# Minibinder design against TsaE

The target is the tRNA threonylcarbamoyladenosine biosynthesis protein TsaE from an Actinomycetales bacterium, possibly a single domain of it: MQIKSPEAMQALGKRIGAELKVGDVVALVGPLGAGKTELTKGIAAAFGIEEVTSPTFVIARSYRSNPPLIHMDAYRLLAGANPLFELEDLDLDAEKAITVIEWGGELVEKISNQYLEIQINRDSDIREVSIVGHGSRWQGFSI

The starting design is a 65-residue minibinder: MKIIEDKEKGEVYVEADRARELRDVYRRLYDKYDDKAIIADFGFENGKYILLFRYMTWEEFRKNN

Structure prediction before any mutation:
Amino acid sequence: MQIKSPEAMQALGKRIGAELKVGDVVALVGPLGAGKTELTKGIAAAFGIEEVTSPTFVIARSYRSNPPLIHMDAYRLLAGANPLFELEDLDLDAEKAITVIEWGGELVEKISNQYLEIQINRDSDIREVSIVGHGSRWQGFSI
Amino acid sequence: MKIIEDKEKGEVYVEADRARELRDVYRRLYDKYDDKAIIADFGFENGKYILLFRYMTWEEFRKNN
Repeated sequence: MQIKSPEAMQALGKRIGAELKVGDVVALVGPLGAGKTELTKGIAAAFGIEEVTSPTFVIARSYRSNPPLIHMDAYRLLAGANPLFELEDLDLDAEKAITVIEWGGELVEKISNQYLEIQINRDSDIREVSIVGHGSRWQGFSI
Repeated sequence: MKIIEDKEKGEVYVEADRARELRDVYRRLYDKYDDKAIIADFGFENGKYILLFRYMTWEEFRKNN
């Protein structure tokens, strides 16, 4: 699908967020400036969260919201600037939250075998967005 | 492990040598403040695992988010 503005990207995020259930995992894939943060803002807005930007040192942010949200930025892990963060040792109860992972394409399989992958292409001022469901949870999903 | 709480701001800052220590503190705080909205940041800086745990009323959460 084609997304022509930041506002349209946030609106798409909100539509996706409305379809998410506790335990769901969403991986955002695309180059720098593709719109991953705008899409994340939209998803978070579906849960009443208006601000999702984090301090530079943060790898994961957990919100006790309704529903609970975990927002991860895997770029810092993948860039090798930080030691590998031991997600298993944190045990953030992903089963009781919705998880959104920016830069999550390589990492998401270590977290879940059932996830929604959102690919954002940056060919021009228009963004091409592809949504791919992984696992039985997402079978037949379309937006 | 270093733990500093600012009750006026509703913040708990934690530095630890292991991520599991952050998890243990996080879970205790999560249960302690069971009537609050929570924003908890997990990270790594200067050789330490860092937790910044913020708690607030649900009214404050909606106003600031």

The site centers on a target strand running from Ile59 to Tyr63, which pairs with the binder's strand 3. The binder's helix 1 lies against a neighboring patch of greasy and acidic target residues, including Asp89, Leu90, Asp91 and Asp93. Target Phe57 sits toward one end of the paired strands, and target Arg64 and Ser65 at the other.

All structures and binding outcomes here come from computer prediction, and none has been tested in an experiment. Each mutant is built on and compared with the baseline, the best design up to that point.

## 1. Tyr49 to Trp

Tyr49, on the binder's strand 4, packs against target Phe85. With Trp in its place, predicted binding is stronger, and this mutant becomes the baseline.

Trp49 contacts target Ile59, Pro83, Glu86 and Leu90 and hydrogen-bonds to Glu86, which binder Ala19 now also reaches. The larger ring probably covers more of this greasy surface while offering a hydrogen-bond donor to its acidic rim.

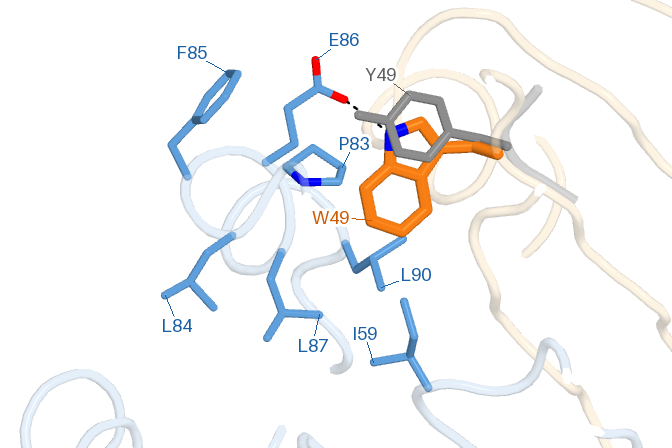
Tyr49 to Trp near target Ile59, Pro83, Phe85, Glu86 and Leu90, with the old side chain in gray, the new one in orange and target residues in blue. Dashes in these pictures mark polar contacts in a single prediction; some don't hold up in repeat predictions, and the text doesn't count them.

## 2. Leu22 to Tyr and Asp41 to Glu

Leu22 in helix 1 only grazes target Leu90. Asp41 in strand 3 lies against target Val58 and forms a salt bridge with target Arg61. The pair is computed to be unfavorable.

Tyr22 packs on Leu90 and Glu41 keeps the old contacts, but binder Arg27 loses its bonds to target Asp91. The extra bulk may shift helix 1, though either replacement could be responsible.

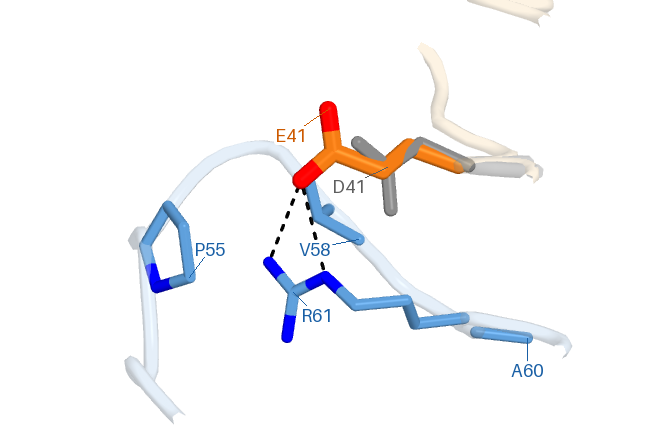
Asp41 to Glu, with target Pro55, Val58, Ala60 and Arg61.

## 3. Asp34 to Glu and Phe44 to Leu

The binder's loop residue Asp34 brushes target Arg64, while Phe44 in strand 3 rests on target Pro83. Computed binding goes up, and both replacements join the baseline.

Glu34 remains marginal. The Leu44 backbone hydrogen-bonds to target Phe57 and Arg76, and binder Arg23 gains a salt bridge to target Asp91, although Trp49 loses its Pro83 contact and Glu86 hydrogen bond. A slimmer side chain at 44 may let the strands pair further, but it is not tested alone.

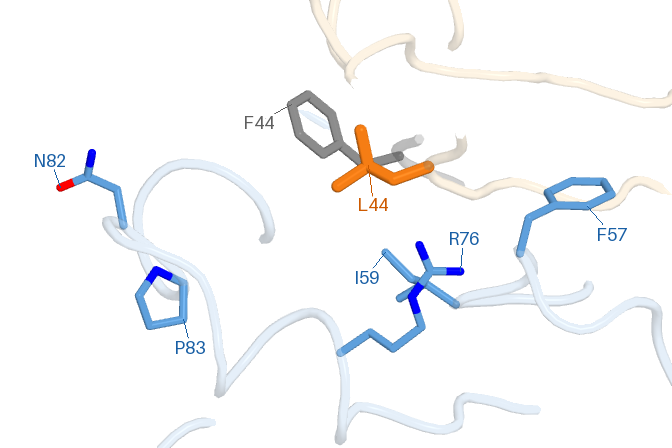
Phe44 to Leu, with target Phe57, Ile59, Arg76 and Pro83.

## 4. Ile38 to Glu and Glu45 to Tyr

Both positions lie in strand 3, where Ile38 packs and pairs backbones with target Arg64 and Glu45 touches target Phe57. Predicted binding is weaker for this mutant.

Glu38 adds a salt bridge to Arg64, and Tyr45 stays on Phe57. However, binder Tyr26 loses its hydrogen bond to target Ser62, and binder Trp58 and Phe61 leave target Ser65. These losses may outweigh an exposed charge pair.

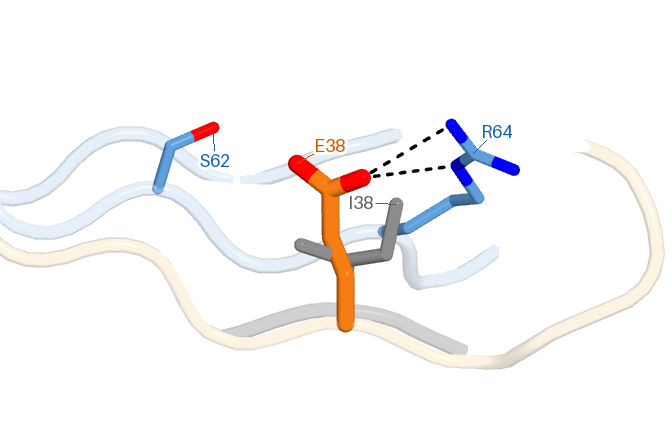
Ile38 to Glu, with target Ser62 and Arg64.

## 5. Ala19 to His

Ala19 in helix 1 sits against target Asp89 and Leu90. Computed binding drops sharply with His here.

His19 touches target Glu86 and Asp89 but not Leu90, and binder Arg23 and Arg27 lose their salt bridges to target Asp91. The ring is probably too large for the helix to sit close.

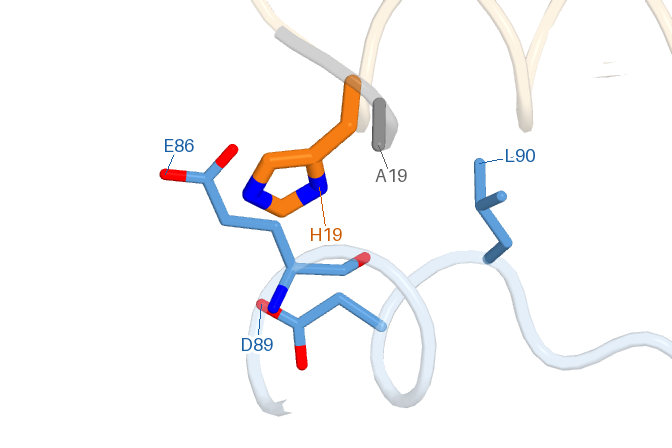
Ala19 to His, with target Glu86, Asp89 and Leu90.

## 6. Phe61 to Thr

Phe61 in the binder's helix 2 packs on target Ser65. Replacing it with Thr is computed to be unfavorable.

Thr61 has no lasting contact with the target, and the Leu44 backbone loses its bond to target Arg76. A short side chain probably cannot span the gap that the ring fills.

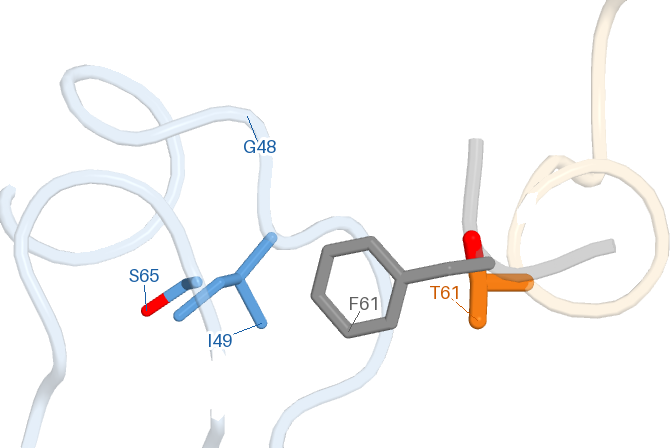
Phe61 to Thr, with target Gly48, Ile49 and Ser65.

## 7. Ile39 to Phe and Phe42 to Tyr

In strand 3, Ile39 lies on target Arg61 and Tyr63. Phe42 pairs with the backbone of target Ile59 and Ala60, and its ring meets target Ala60, Leu90 and Leu92. Predicted binding is far weaker.

The mutant cannot be placed reliably on the target, so there are no new contacts to interpret. A hydroxyl buried among leucines or crowding at 39 could each disrupt the central pairing.

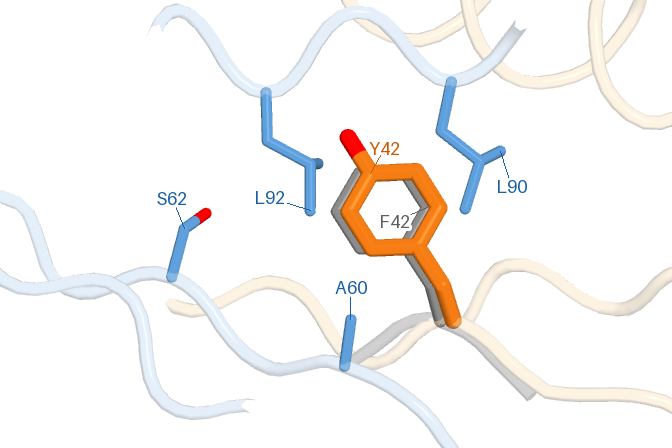
Phe42 to Tyr, with target Ala60, Ser62, Leu90 and Leu92.

## 8. Arg23 to Ile and Trp58 to Asp

Arg23 in helix 1 packs on target Leu90 and forms a salt bridge with target Asp91. Trp58 in helix 2 covers target Arg64 and Ser65. Computed binding is about the same, and the baseline is kept.

Ile23 touches target Leu90, Asp91 and Leu92, while binder Arg20 takes over the bridge to Asp91. Asp58 loses contact, and the binder's backbone bonds to Arg64 are mostly lost. Gains along helix 1 may offset those losses.

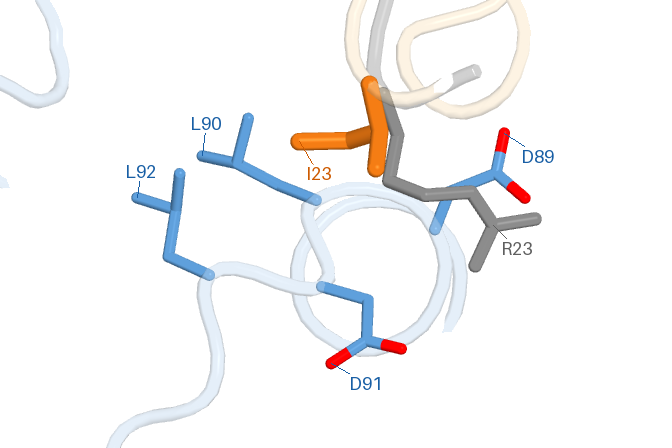
Arg23 to Ile, with target Asp89, Leu90, Asp91 and Leu92.

## 9. Arg54 to Met

Arg54 in strand 4 forms a salt bridge with target Glu51 but also lies near the like-charged target Arg61. With Met, computed binding goes down.

Met54 makes no steady contact. The lost attraction apparently matters more than the relieved repulsion.

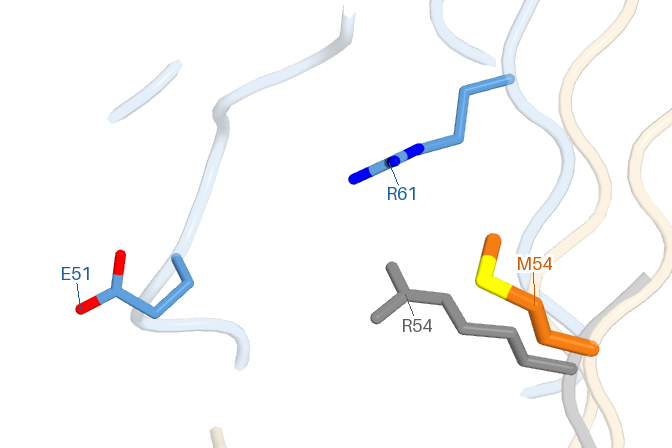
Arg54 to Met, with target Glu51 and Arg61.

## 10. Phe61 to Arg

This mutant returns to binder Phe61, which rests on target Ser65. Arg gives weaker predicted binding.

The new side chain finds no stable partner, and binder Trp58 also slips off Ser65. Length alone seems a poor substitute for a flat, nonpolar ring.

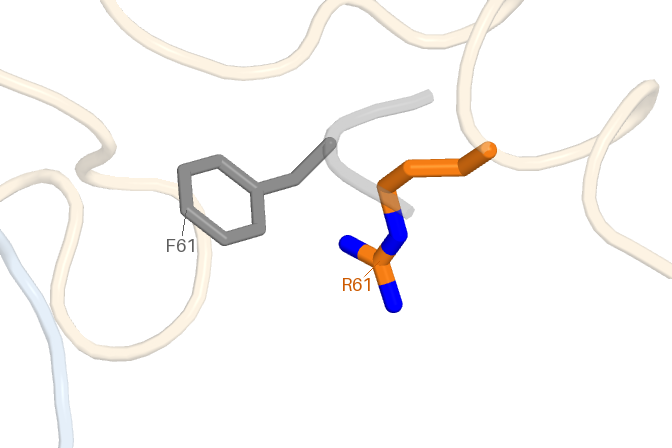
Phe61 to Arg, with the old binder overlaid on the new pose and no target residue near enough to draw.

## 11. Arg20 to Lys and Tyr26 to Leu

In helix 1, Arg20 forms a salt bridge with target Asp89, and Tyr26 hydrogen-bonds to target Ser62. The combination is computed to be strongly unfavorable.

Lys20 touches Asp89 without the bridge, and Leu26 no longer engages the target. Binder Arg27 also loses its bonds to the target's Asp91 backbone and to Asp93. Polar anchors disappear along the helix, so the cost cannot be assigned to one replacement.

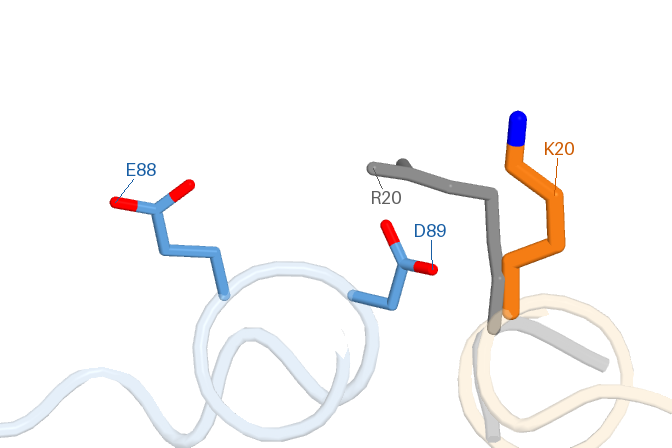
Arg20 to Lys, with target Glu88 and Asp89.

## 12. Asp41 to Asn and Leu44 to Met

Binder Asp41 contacts target Val58 and bridges to target Arg61, and the Leu44 backbone bonds to target Phe57 and Arg76. Predicted binding is essentially unchanged, so the baseline stays.

Asn41 trades the salt bridge for a hydrogen bond to Arg61, and Met44 keeps the backbone bonds. This suggests that a short polar residue at 41 can serve without a charge.

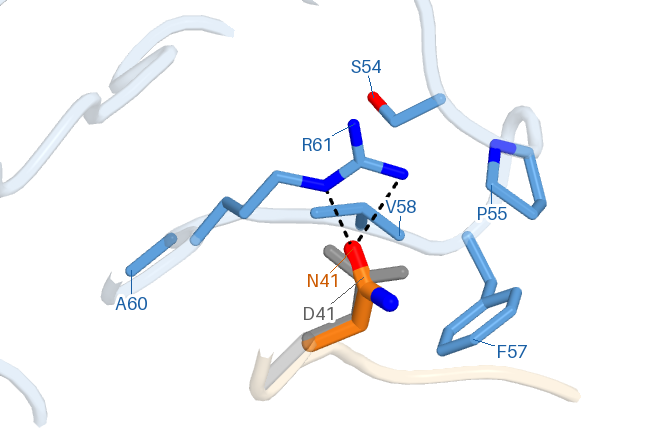
Asp41 to Asn, with target Pro55, Phe57, Val58 and Arg61.

## 13. Asp41 to Tyr

Here binder Asp41, the salt-bridge partner of target Arg61, is replaced alone. Computed binding falls.

Tyr41 spreads over target Ser54, Pro55, Phe57, Val58 and Arg61 but makes no polar bond to the arginine. Binder Ile39 leaves Arg61, and Leu44 loses its bond to target Arg76. The ring probably gains surface at the expense of a close strand fit.

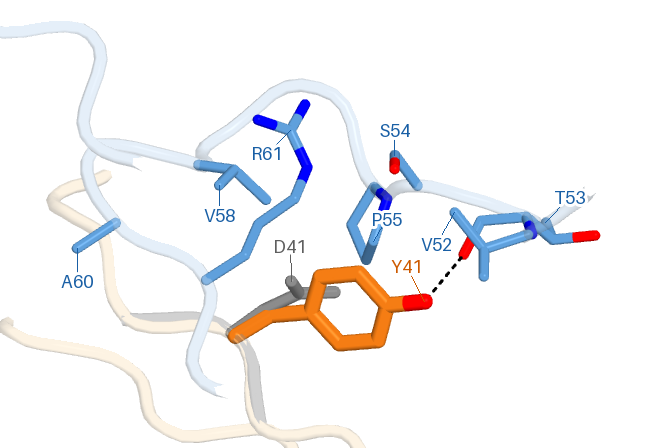
Asp41 to Tyr, with target Ser54, Pro55, Val58 and Arg61.

## 14. Ala37 to Gly and Glu45 to Met

In strand 3, Ala37 hardly reaches target Arg64, and Glu45 lies against target Phe57. The pair is computed to be favorable and becomes the new baseline.

Met45 stays on Phe57, while Gly37 has no steady contact. The binder's Tyr30 side chain and Glu34 backbone gain hydrogen bonds to Arg64, and Trp49 reaches target Leu77. Flexible, nonpolar Met may suit the aromatic ring, and Gly may help the preceding loop settle around Arg64, but their effects are not separated.

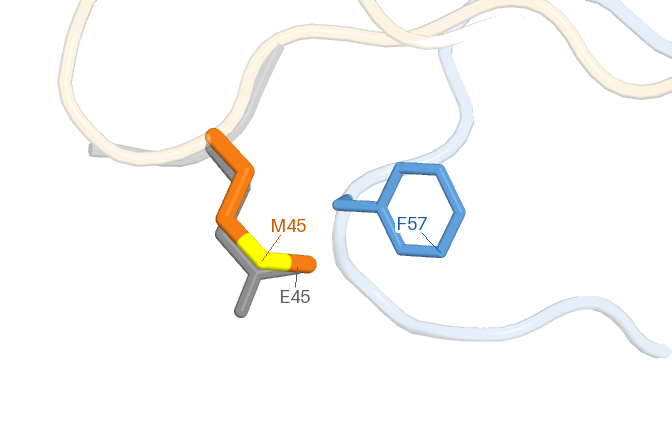
Glu45 to Met, with target Phe57.

## 15. Tyr33 to Phe and Leu44 to Ala

Binder Tyr33 bonds to target Arg64 through its backbone. Leu44 now packs on target Ile59, besides bonding to target Phe57 and Arg76. Predicted binding is weaker.

Phe33 keeps its bond, but Ala44 retains only the pairing with Phe57, and binder Trp49 leaves target Leu77. Ala is probably too small to fill this spot, although the lost hydroxyl at 33 could contribute.

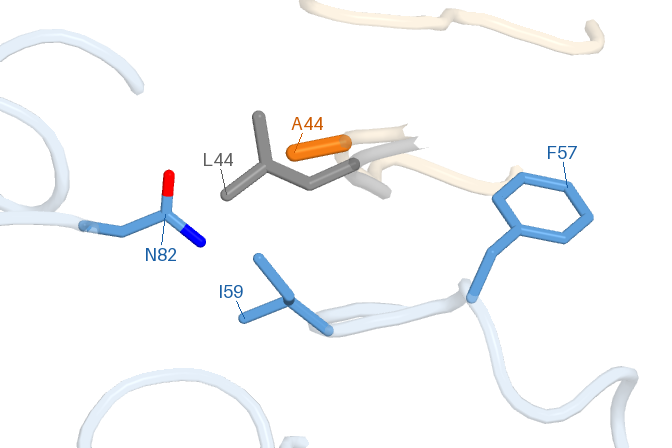
Leu44 to Ala, with target Phe57, Ile59 and Asn82.

## 16. Ala19 to Arg and Tyr26 to Glu

In helix 1, Ala19 nestles against target Asp89 and Leu90, and Tyr26 bonds to target Ser62. Computed binding goes down steeply.

Arg19 touches only Asp89, and Glu26 makes no stable contact. Binder Arg18 and Arg20 lose their salt bridges to Asp89, though Arg23 gains one. The result fits both crowding at 19 and a need for tyrosine at 26.

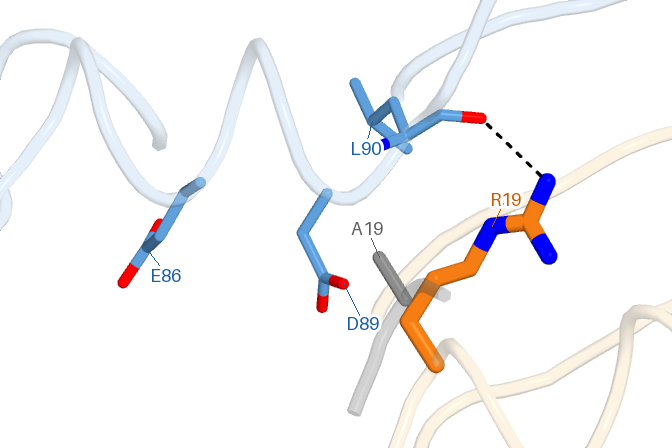
Ala19 to Arg, with target Glu86, Asp89 and Leu90.

## 17. Tyr30 to Phe and Ile38 to Thr

Tyr30 in helix 1 and Ile38 in strand 3 both pack on target Arg64 and bond to it through their backbones, with Tyr30 adding a side-chain hydrogen bond. This mutant is computed to be unfavorable.

Phe30 loses that side-chain bond and Thr38 supplies another, but binder Glu34 and Phe61 lose their contacts with target Arg64 and Ser65, respectively. Arg64 may be better held by a tyrosine hydroxyl and a nonpolar neighbor than by the reverse arrangement.

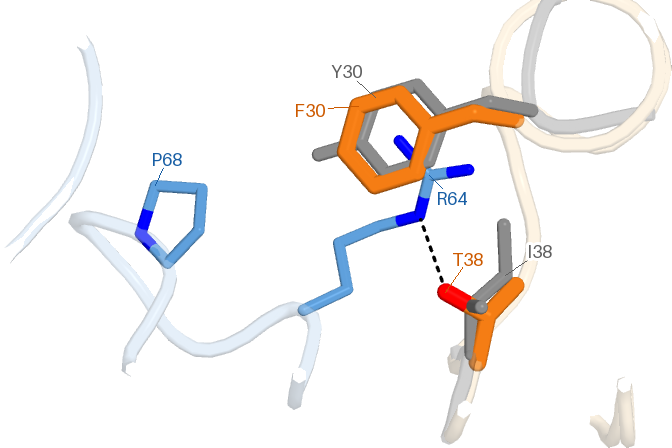
Ile38 to Thr and Tyr30 to Phe, with target Arg64 and Pro68.

## 18. Phe61 to Val

In the current baseline, binder Phe61 packs on both target Arg64 and Ser65. Val lowers computed binding.

Val61 only skims target Tyr63, Arg64 and Ser65. Together with the Thr and Arg mutants, this suggests that the position needs the ring's size and shape as well as its nonpolar character.

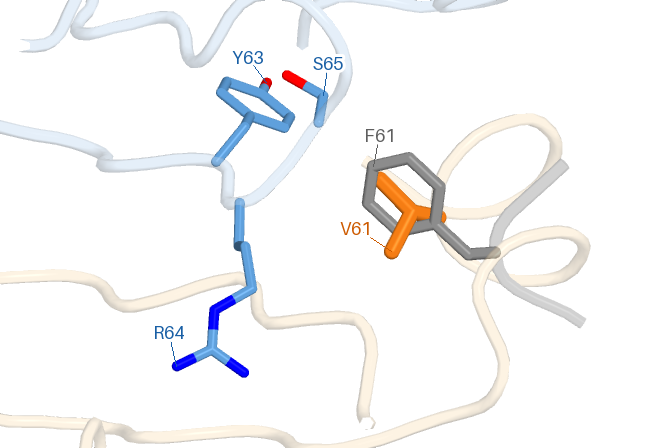
Phe61 to Val, with target Tyr63, Arg64 and Ser65.

## The final design

The best design is mutant 14: MKIIEDKEKGEVYVEADRARELRDVYRRLYDKYEDKGIIADFGLMNGKWILLFRYMTWEEFRKNN

It carries Asp34 to Glu, Ala37 to Gly, Phe44 to Leu, Glu45 to Met and Tyr49 to Trp. Its predicted binding is far stronger than that of the starting design, and its interface is modelled with confidence.

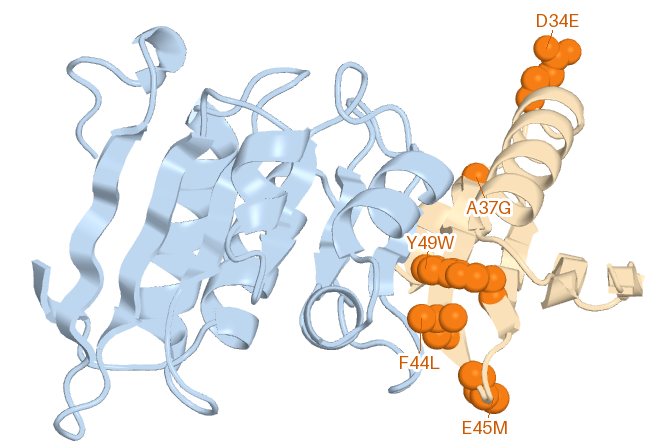
The final complex, with the target in pale blue, the binder in pale orange and side chains that differ from the start as orange spheres.

## What the target wants from a binder

The predictions favor a binder strand that pairs with the target from Phe57 to Arg64. Along it, they favor Ile at 38 and 39, a short polar Asp or Asn facing target Arg61 at 41, Phe against the target's leucines at 42, Leu or Met at 44, and Met beside target Phe57 at 45. Trp at binder position 49 is the one gain traced to a single replacement.

On helix 1, the favored pattern is a small residue at 19, arginines facing target Asp89, Asp91 and Asp93, and tyrosines at 26 and 30 to bond with target Ser62 and Arg64. Binder Arg54 and Phe61 are also worth keeping, whereas Arg23 and Trp58 can be replaced together with little computed change.

The predictions disfavor bulk at binder positions 19 and 41, and short or charged substitutes for Phe61. They also argue against polar residues at 38, loss of Tyr26, and enlarging 39 and 42, though that evidence comes only from paired replacements. An added salt bridge or broader packing is not expected to help when it displaces the surrounding contacts.